# Side-chain changes in a minibinder against a Pseudomonas antitoxin domain

The surface this binder covered was mostly helical, with hydrophobic side chains lying among charged ones and loops contributing further contacts. It belongs to an antitoxin Xre/MbcA/ParS toxin-binding domain-containing protein from Pseudomonas. All structures and binding effects here were computed, and none was tested experimentally.

Target sequence: MVVALGEELKVTPVKPSAILAGVRIENLSHLELVFLVKKGFALEALNEMLNVSELYSSKKILTRIMGKSIRTLKRHVLQRGPLLLNEYQSAVALQYALVLEHASLAFGNQRLAENWLKKPCNQFEGEIPLELIDNFWGYRLITDYLERVISGVYQ

Starting minibinder, 65 residues: MRERIAELRREIETASPEELRRIRREIRRRARRAMREGDDDLFFAIARLFALVDKAQRILAERAS

Here is the predicted structure of the unmutated complex.
């Protein structure tokens, strides 16, 4: 018997990481995430994920992650079919997705998250958070800060 | 154009092997056009369909064996 609810909850928006991975990842263990990253994400999924954000959608981040021009990537897809990211590229792509999700939660919505990401941050000695995401230690710095915001340490 | 992409997504779900070959040709044609026009977002939206067609073709090939 299905337990009746007084009213239905709003549909949760599709998260950037789910767009990237093609599955919801919030219930995966860290080890399962390691294997998912080793398998590699689809290039087209990366582009789709980046396009959920005006800040990410300029193709600058796409080419930074892939290390290739847009023209080269398109030619590869037409000639050889779908392209998977390698393990390193997939890890960095996931860092971008998770930072956007985490910052959106911390600041209340995606627009506020984007405004924070693109501006010099005093807590990071004036560094721009967006420019730190592709380095693992920058990613850690950002996520540690955002966890403190969410927990109320930096209210 | 997003309407045609949505239609193609639905067609792929129920397509026969012959229909999938037709759809792959249409996808390639539209992707080449998007590339010539410099429409990167359209190109990658269309390119997503290649992966769906490849998956569908693999599934049908496994069922036939």
């Amino acid at each position: 018997m299905v337990v009746a609810l007084g009213e239905e909850l709003k549909v949760t928006p599709v998260k950037p990481s789910a767009i990237l991975a093609g599955v919801r990842i919030e219930n995966l263990s860290h080890l399962e995430l390691v294997f998912l990253v080793k398998k590699g994400f689809a290039l087209e999924a990366l582009n789709e994920m980046l396009n959920v954000s005006e800040l990410y959608s300029s193709k600058k981040i796409l080419t930074r992650i892939m290390g290739k021009s847009i023209r080269t990537l398109k030619r590869h897809v037409l000639q050889r079919g779908p392209l998977l990211l390698n393990e390193y590229q997939s890890a960095v792509a996931l860092q971008y997705a998770l930072v956007l999700e985490h910052a959106s939660l911390a600041f209340g919505n995606q627009r506020l998250a984007e405004n924070w990401l693109k501006k010099p941050c005093n807590q990071f000695e004036g560094e721009i958070p967006l420019e730190l995401i592709d380095n693992f230690w920058g990613y850690r710095l950002i996520t540690d800060y955002l966890e403190r915001v969410i927990s109320g340490v930096y209210q | 154009m997003r309407e045609r992409i949505a239609e193609l997504r639905r067609e792929i779900e129920t397509a026969s092997p012959e229909e999938l070959r037709r759809i792959r040709r249409e996808i390639r044609r539209r992707a080449r056009r998007a590339m010539r026009e410099g429409d990167d977002d359209l190109f990658f939206a269309i390119a997503r369909l290649f992966a769906l067609v490849d998956k569908a073709q693999r599934i049908l090939a496994e069922r036939a064996s």

The binder met the target with its second and third helices. Each trial was built on and compared with the template, meaning the best design up to that point.

## Trial 1: D40S

Binder Asp40, in helix 3, rested against target Ile70 and formed a salt bridge with Lys74. Predicted affinity was maintained following D40S, and the template stayed as it was. Ser40 hydrogen-bonded to Lys74, which suggests that a small polar group could stand in for the charge.

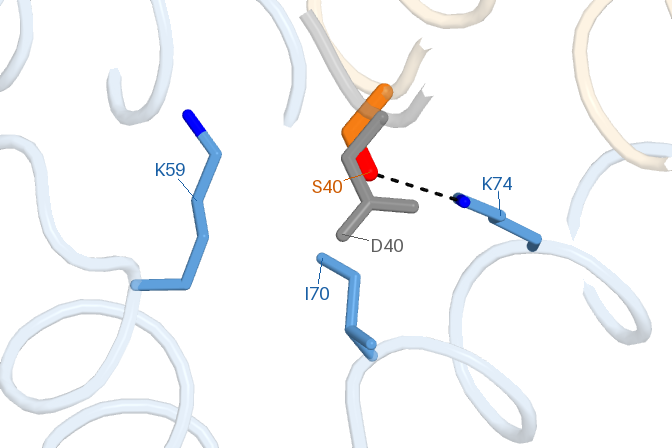
D40S beside target Lys59, Ile70 and Lys74, with the old side chain in gray, the new one in orange and target residues in blue. In every panel, a dashed line is a polar contact in that particular model; some don't hold up in repeat predictions, and the text doesn't count them.

## Trial 2: R48D

Binder Arg48, in helix 3, lay across target Glu44 and Ala45 and paired with Glu48. With R48D, the modeled complex seemed more loosely bound, so Arg48 stayed. The variant could not be placed reliably, but an acid here would probably lose the salt bridge and repel both glutamates.

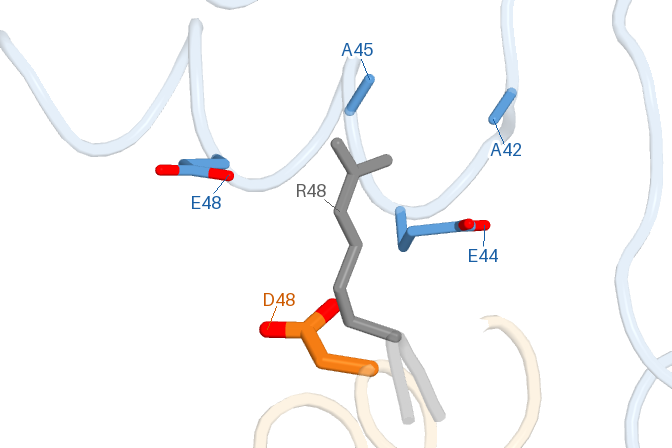
R48D with target Ala42, Glu44, Ala45 and Glu48.

## Trial 3: M35W/F44Q

Binder Met35, in helix 2, touched target Lys74 and Arg75, while binder Phe44, in helix 3, sat against Leu43, Asn47, Leu62 and Lys74. For this variant, predicted binding deteriorated sharply, and the pair was dropped. No dependable pose emerged. Glutamine may have suited the leucines poorly, or tryptophan may have been too bulky; the trial could not separate the two.

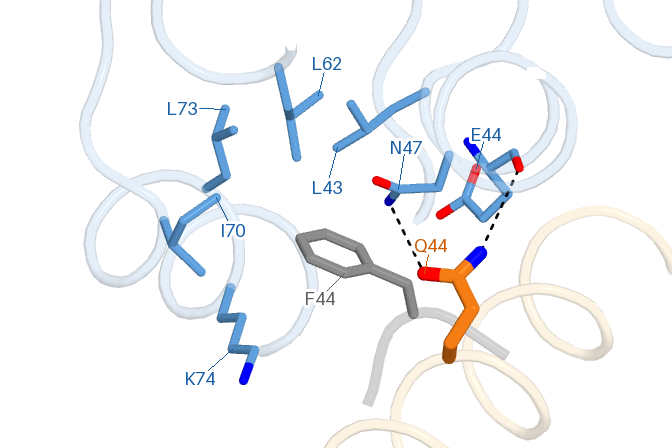
F44Q among target residues including Leu43, Asn47, Leu62 and Lys74.

## Trial 4: A47F

Binder Ala47, in helix 3, contacted target Glu44. A47F was a predicted loss for binding and was not kept. The new contacts were uncertain, though a rigid aromatic ring may have been the wrong shape for the available space.

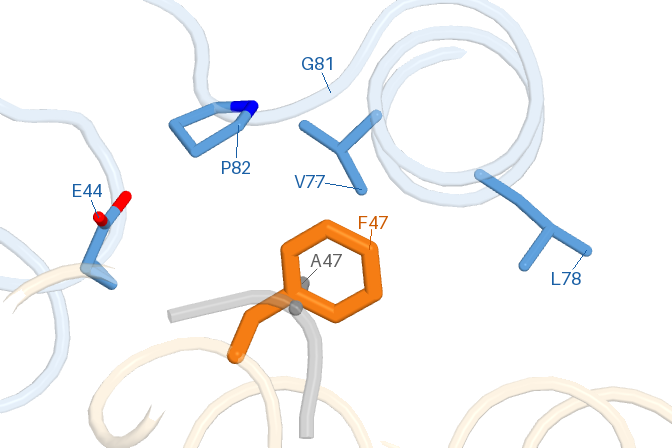
A47F with target Glu44, Val77, Leu78, Gly81 and Pro82.

## Trial 5: F44L/A51N

Binder Phe44 covered the target patch around Leu43 and Leu62, and Ala51, further along helix 3, met target Pro82. In this variant, the binder's computed hold was weaker, so neither change was retained. The pose was unreliable. Leucine might have filled the patch less fully, and asparagine might have fitted poorly beside the proline.

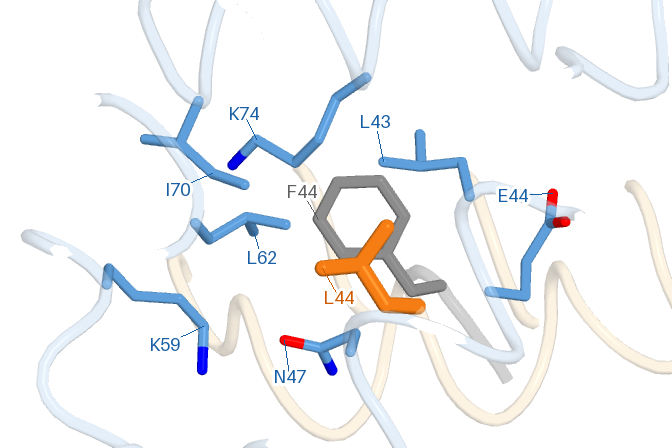
F44L with nearby target residues, including Leu43, Asn47, Leu62 and Lys74.

## Trial 6: F44R/F50W

Binder Phe44 lay on target Leu43 and Leu62, whereas Phe50, also in helix 3, only grazed target Val77 and Pro82. Predicted affinity decreased following F44R/F50W, and the template stood. There was no trustworthy pose to inspect. Burying a charge against leucines would plausibly be costly, although the larger ring at position 50 could have contributed.

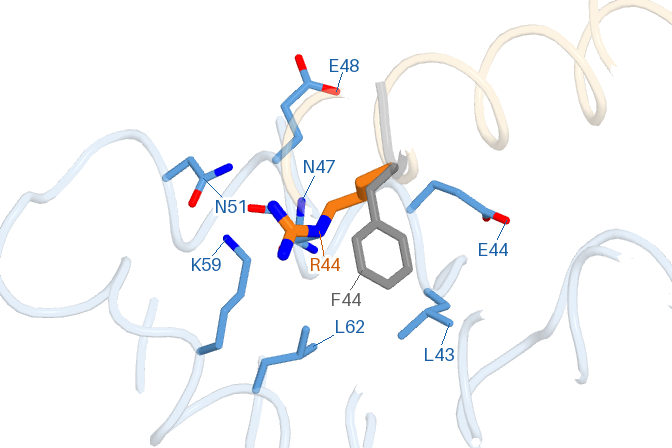
F44R, laid onto the earlier design's pose, near target Leu43, Asn47, Lys59 and Leu62.

## Trial 7: D40Y

Binder Asp40 contacted target Ile70 and paired with Lys74. With D40Y, the modeled complex seemed far more loosely bound, and aspartate was kept. The variant's placement was uncertain. Since serine had been tolerated, the bulk of tyrosine is a likelier explanation than loss of charge alone.

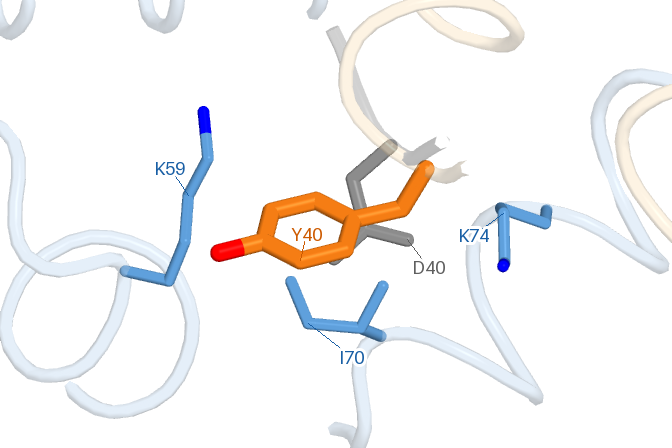
D40Y with target Lys59, Ile70 and Lys74.

## Trial 8: A31L/L52G

Binder Ala31, in helix 2, scarcely reached target Leu78, and binder Leu52, in helix 3, had no consistent target contact. For A31L/L52G, the prediction was that binding probably improved, and this became the template.

Leu31 now sat against Leu78, and binder Phe50 gained contact with target Gly81. Binder Asp40 lost its contact with Ile70, as did binder Phe43 with Leu78. The longer hydrophobic reach at position 31 is a plausible cause, but an indirect effect of Gly52 could not be excluded.

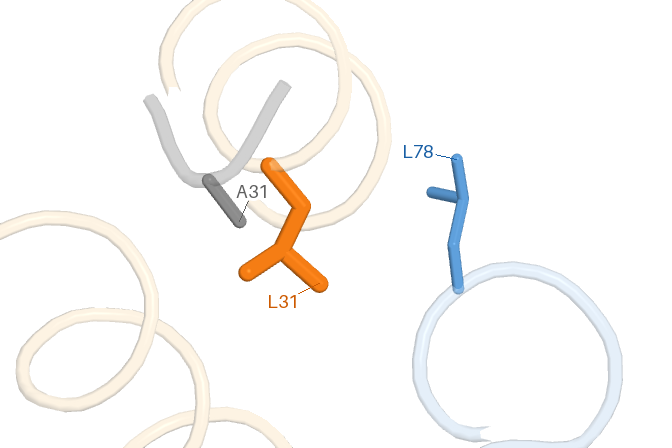
A31L beside target Leu78.

## Trial 9: M35F/A47L

Binder Met35 lay along target Lys74 and Arg75, and binder Ala47 touched Glu44. M35F/A47L was a predicted gain for binding, and both changes were carried forward.

Phe35 spread over target Arg71, Lys74, Arg75 and Leu78, while Leu47 reached Glu44, Val77 and Pro82. Binder Phe43 regained Leu78, although in this model binder Arg28 and Arg32 lost contact with it, and binder Asp54 with Pro82. Lysine and arginine have long carbon stems that can support a ring, and leucine may have fitted at position 47 where phenylalanine had not. Either change, or both, could explain the gain.

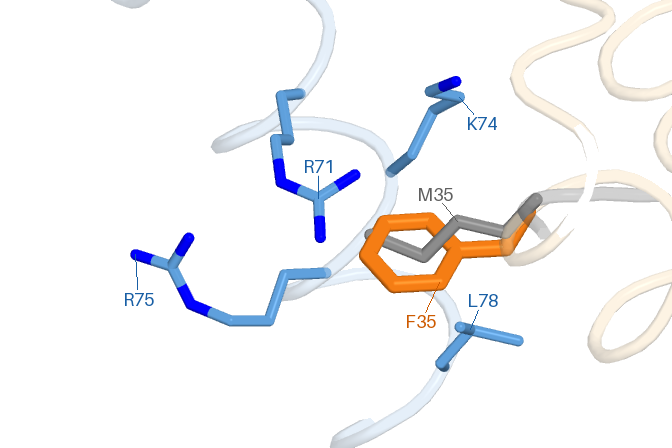
M35F with target Arg71, Lys74, Arg75 and Leu78.

## Trial 10: E13D/D40I

Binder Glu13, in helix 1, made no lasting target contact, while Asp40 was modeled against target Ile70 and paired with Lys74. In this variant, the predicted hold was much weaker, and the changes were discarded. Ile40 touched Ile70 but offered Lys74 no polar partner, and Asp13 stayed off the interface. Binder Phe35 lost Arg71, while binder Asp54 regained Pro82. Position 40 is the likelier cause, though it was not isolated.

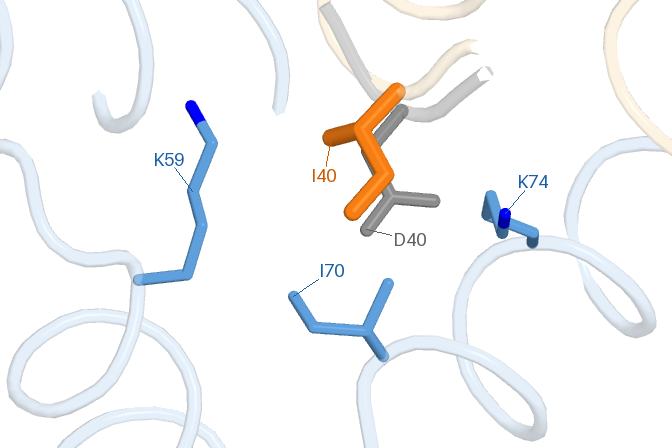
D40I with target Lys59, Ile70 and Lys74.

## Trial 11: L31F/F35D

Binder Leu31 only brushed target Leu78 in this comparison, and binder Phe35 covered Arg71, Lys74, Arg75 and Leu78. Computed affinity decreased greatly following L31F/F35D, leaving the template in place.

Phe31 contacted target Val77 and Leu78, and binder Leu47 reached Leu43. Asp35 touched Leu78 and formed a salt bridge with Lys74, but left both arginines uncovered. The new charge pair may have been a poor trade for broad ring packing, though Phe31 could share responsibility.

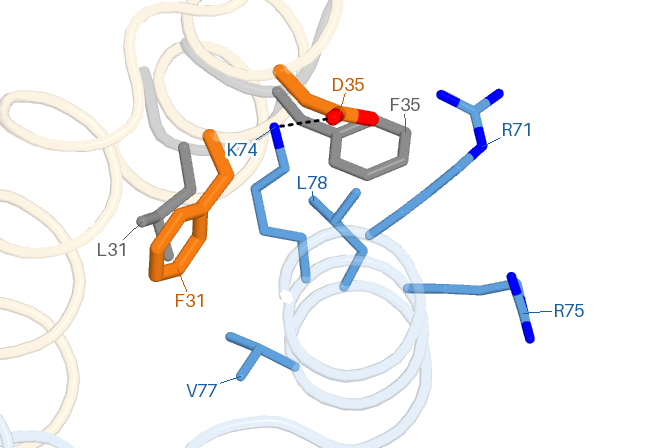
L31F/F35D with target Arg71, Lys74, Arg75, Val77 and Leu78.

## Trial 12: F50Y

Binder Phe50 rested on Pro82 in a target loop. With F50Y, the modeled complex seemed more tightly bound, and tyrosine entered the template. Tyr50 contacted both Gly81 and Pro82. This single change earned the credit, perhaps by covering the loop better while giving the ring a polar tip compatible with water.

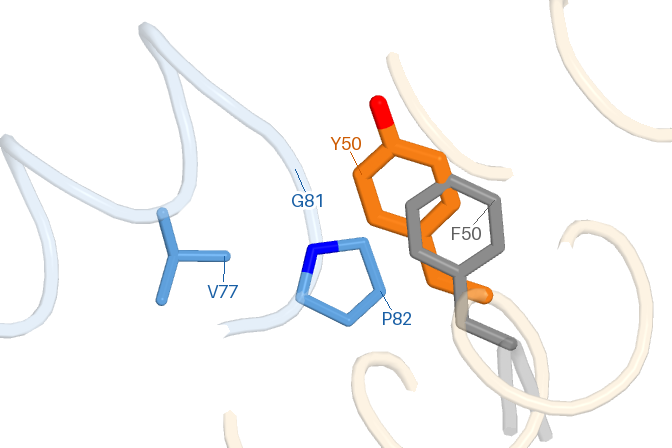
F50Y with target Val77, Gly81 and Pro82.

## Trial 13: R28K/L31R

In the current template, binder Arg28, in helix 2, hydrogen-bonded to the backbone of target Leu78, and binder Leu31 leaned on the same residue. For R28K/L31R, predicted binding deteriorated severely, and neither change was kept. The pose was unresolved. Lysine may have failed to reproduce the hydrogen bond, while Arg31 would have brought charge to a hydrophobic contact.

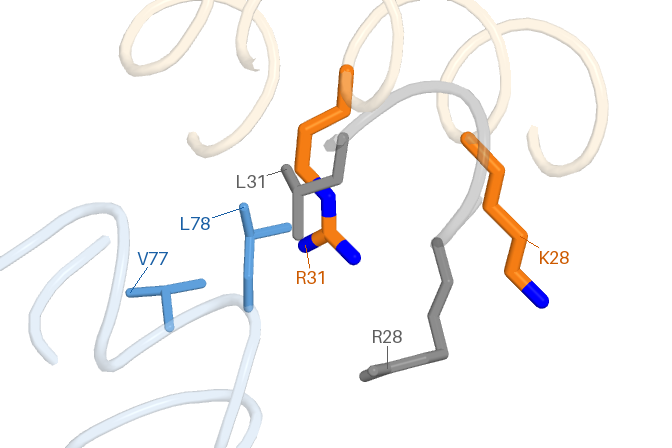
R28K/L31R beside target Val77 and Leu78.

## Trial 14: D40N/Y50N

Binder Asp40 paired with target Lys74, and binder Tyr50 covered Gly81 and Pro82. D40N/Y50N was a large predicted loss for binding and was set aside.

Asn40 touched Ile70 and hydrogen-bonded to Lys74, but Asn50 hardly reached Pro82. Binder Leu31 also lost Leu78, and binder Leu47 lost Pro82. Because serine had managed with a hydrogen bond at position 40, removal of the ring seems the stronger explanation, though an unproven one.

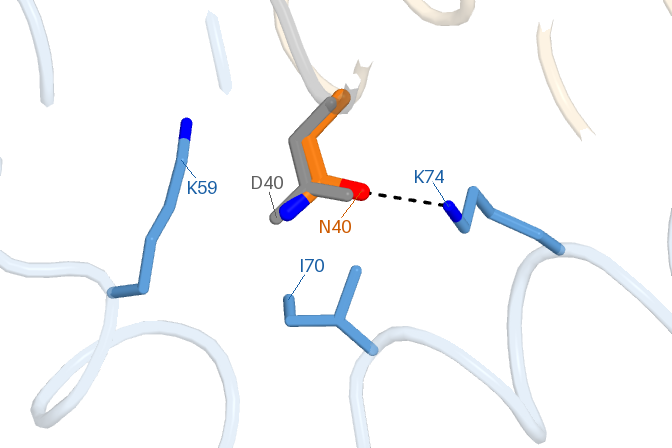
D40N with target Lys59, Ile70 and Lys74.

## Trial 15: F35L/F43I

Binder Phe35 contacted target Arg71, Lys74 and Leu78, and binder Phe43, in helix 3, met Lys74, Val77 and Leu78. In this variant, the binder's hold was predicted to be far weaker, so both rings stayed. No reliable placement was found. The smaller side chains presumably covered this target helix less well, despite being hydrophobic.

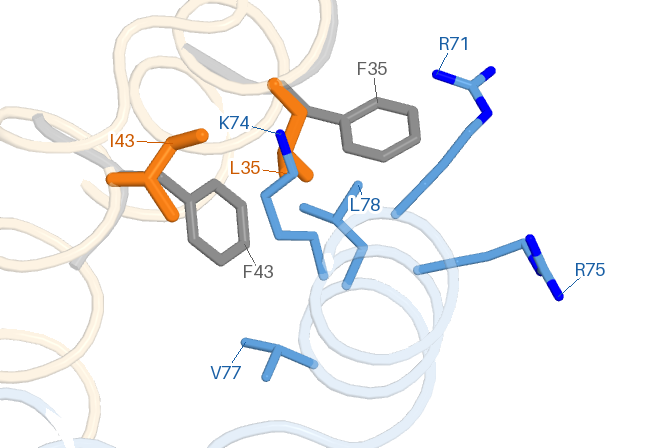
F35L/F43I, laid onto the earlier design's pose, with target Arg71, Lys74, Arg75, Val77 and Leu78.

## Trial 16: D54E/K55E

In binder helix 3, Asp54 touched target Pro82, and Lys55 had no regular partner on the target. Predicted affinity increased following D54E/K55E, and the variant became the template. Glu54 still touched Pro82, and Glu55 remained off the interface, so the contacts did not explain the gain. Glutamate's greater helix propensity compared with aspartate is one possibility.

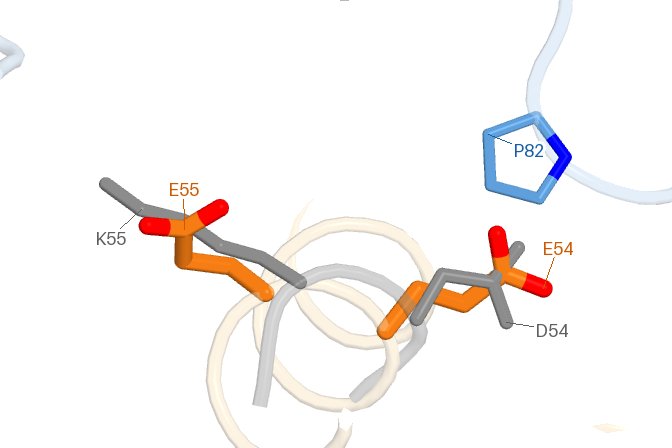
D54E/K55E with target Pro82.

## Trial 17: R33E/A51T

Binder Arg33, in helix 2, made no persistent target contact, while Ala51 sat against target Glu44 and Pro82. With R33E/A51T, the modeled complex seemed about as tightly bound, and the template was unchanged. Thr51 traded that packing for a hydrogen bond to Glu44, which binder Phe44 also now touched. Glu33 did not engage the target. The gains and losses may have roughly canceled.

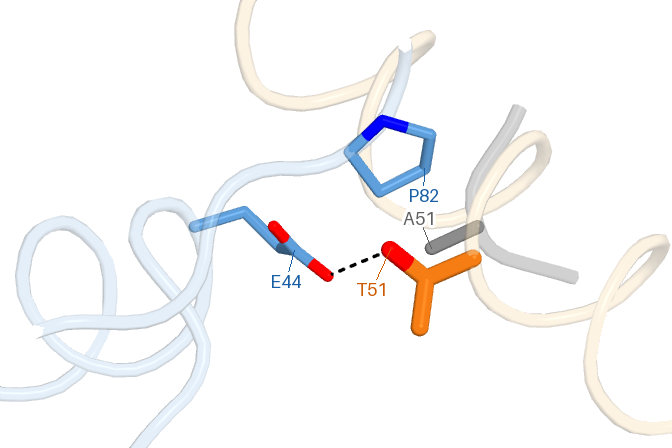
A51T with target Glu44 and Pro82.

## Trial 18: I46A/A51T

Binder Ile46, in helix 3, lacked a stable target contact, and Ala51 touched target Glu44 and Pro82. For I46A/A51T, binding was predicted to deteriorate, and the pair was not adopted.

Thr51 again hydrogen-bonded to Glu44, and binder Phe44 again reached it, but binder Leu31 and Arg32 lost Leu78. Ala46 stayed off the interface. Since A51T had been tolerated alongside R33E, I46A is the likelier cause, perhaps through poorer support between the binder's helices.

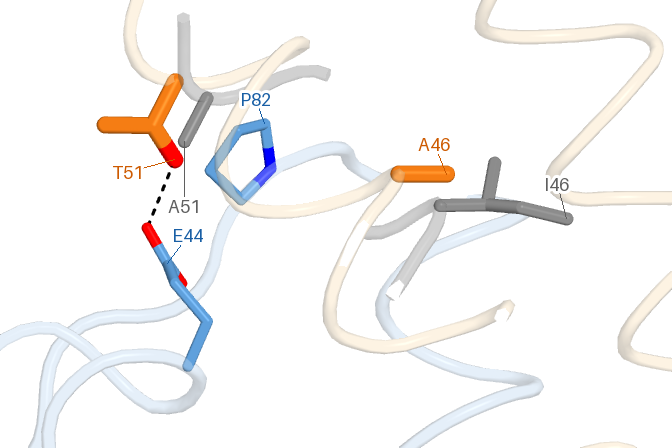
I46A/A51T with target Glu44 and Pro82.

## The final design and what the target favors

The best design came from trial 16 and carried A31L/M35F/A47L/F50Y/L52G/D54E/K55E. It was predicted to bind far better than the start, with a confidently modeled interface.

Final sequence: MRERIAELRREIETASPEELRRIRREIRRRLRRAFREGDDDLFFAILRLYAGVEEAQRILAERAS

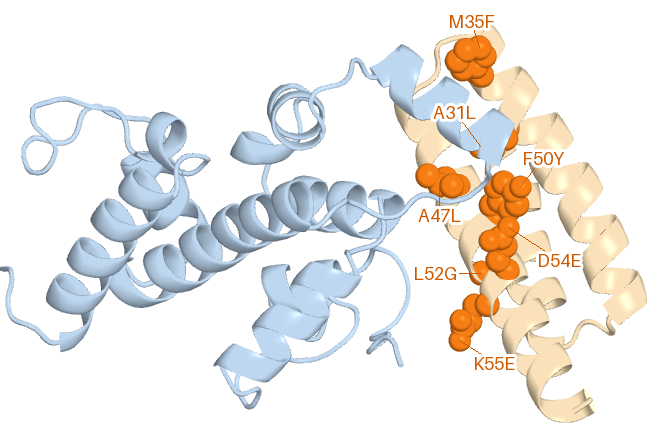
The whole final complex, with the target in pale blue, the binder in pale orange and side chains that differ from the start as orange spheres.

The predictions favored broad nonpolar coverage of the target helix from Arg71 to Leu78, supplied by binder Leu31, Phe35 and Phe43, with Arg28 bonding to the target backbone. Binder Phe44 covered target Leu43, Asn47 and Leu62, and every variant replacing it fared worse, though each carried a second change. Around target Pro82, the favored binder combination was leucine at 47, tyrosine at 50, a small residue at 51 and glutamate at 54.

Among polar contacts, the models favored aspartate or serine at binder position 40, facing target Lys74, and arginine at 48, facing target Glu48. Binder Asp41 paired with target Lys59 but was never varied. The predictions argued against bulky or hydrophobic residues at 40, an acid at 48 and phenylalanine at 47. Less directly, paired changes argued against putting charge at 31, 35 or 44, shrinking the interface rings, or trimming Ile46.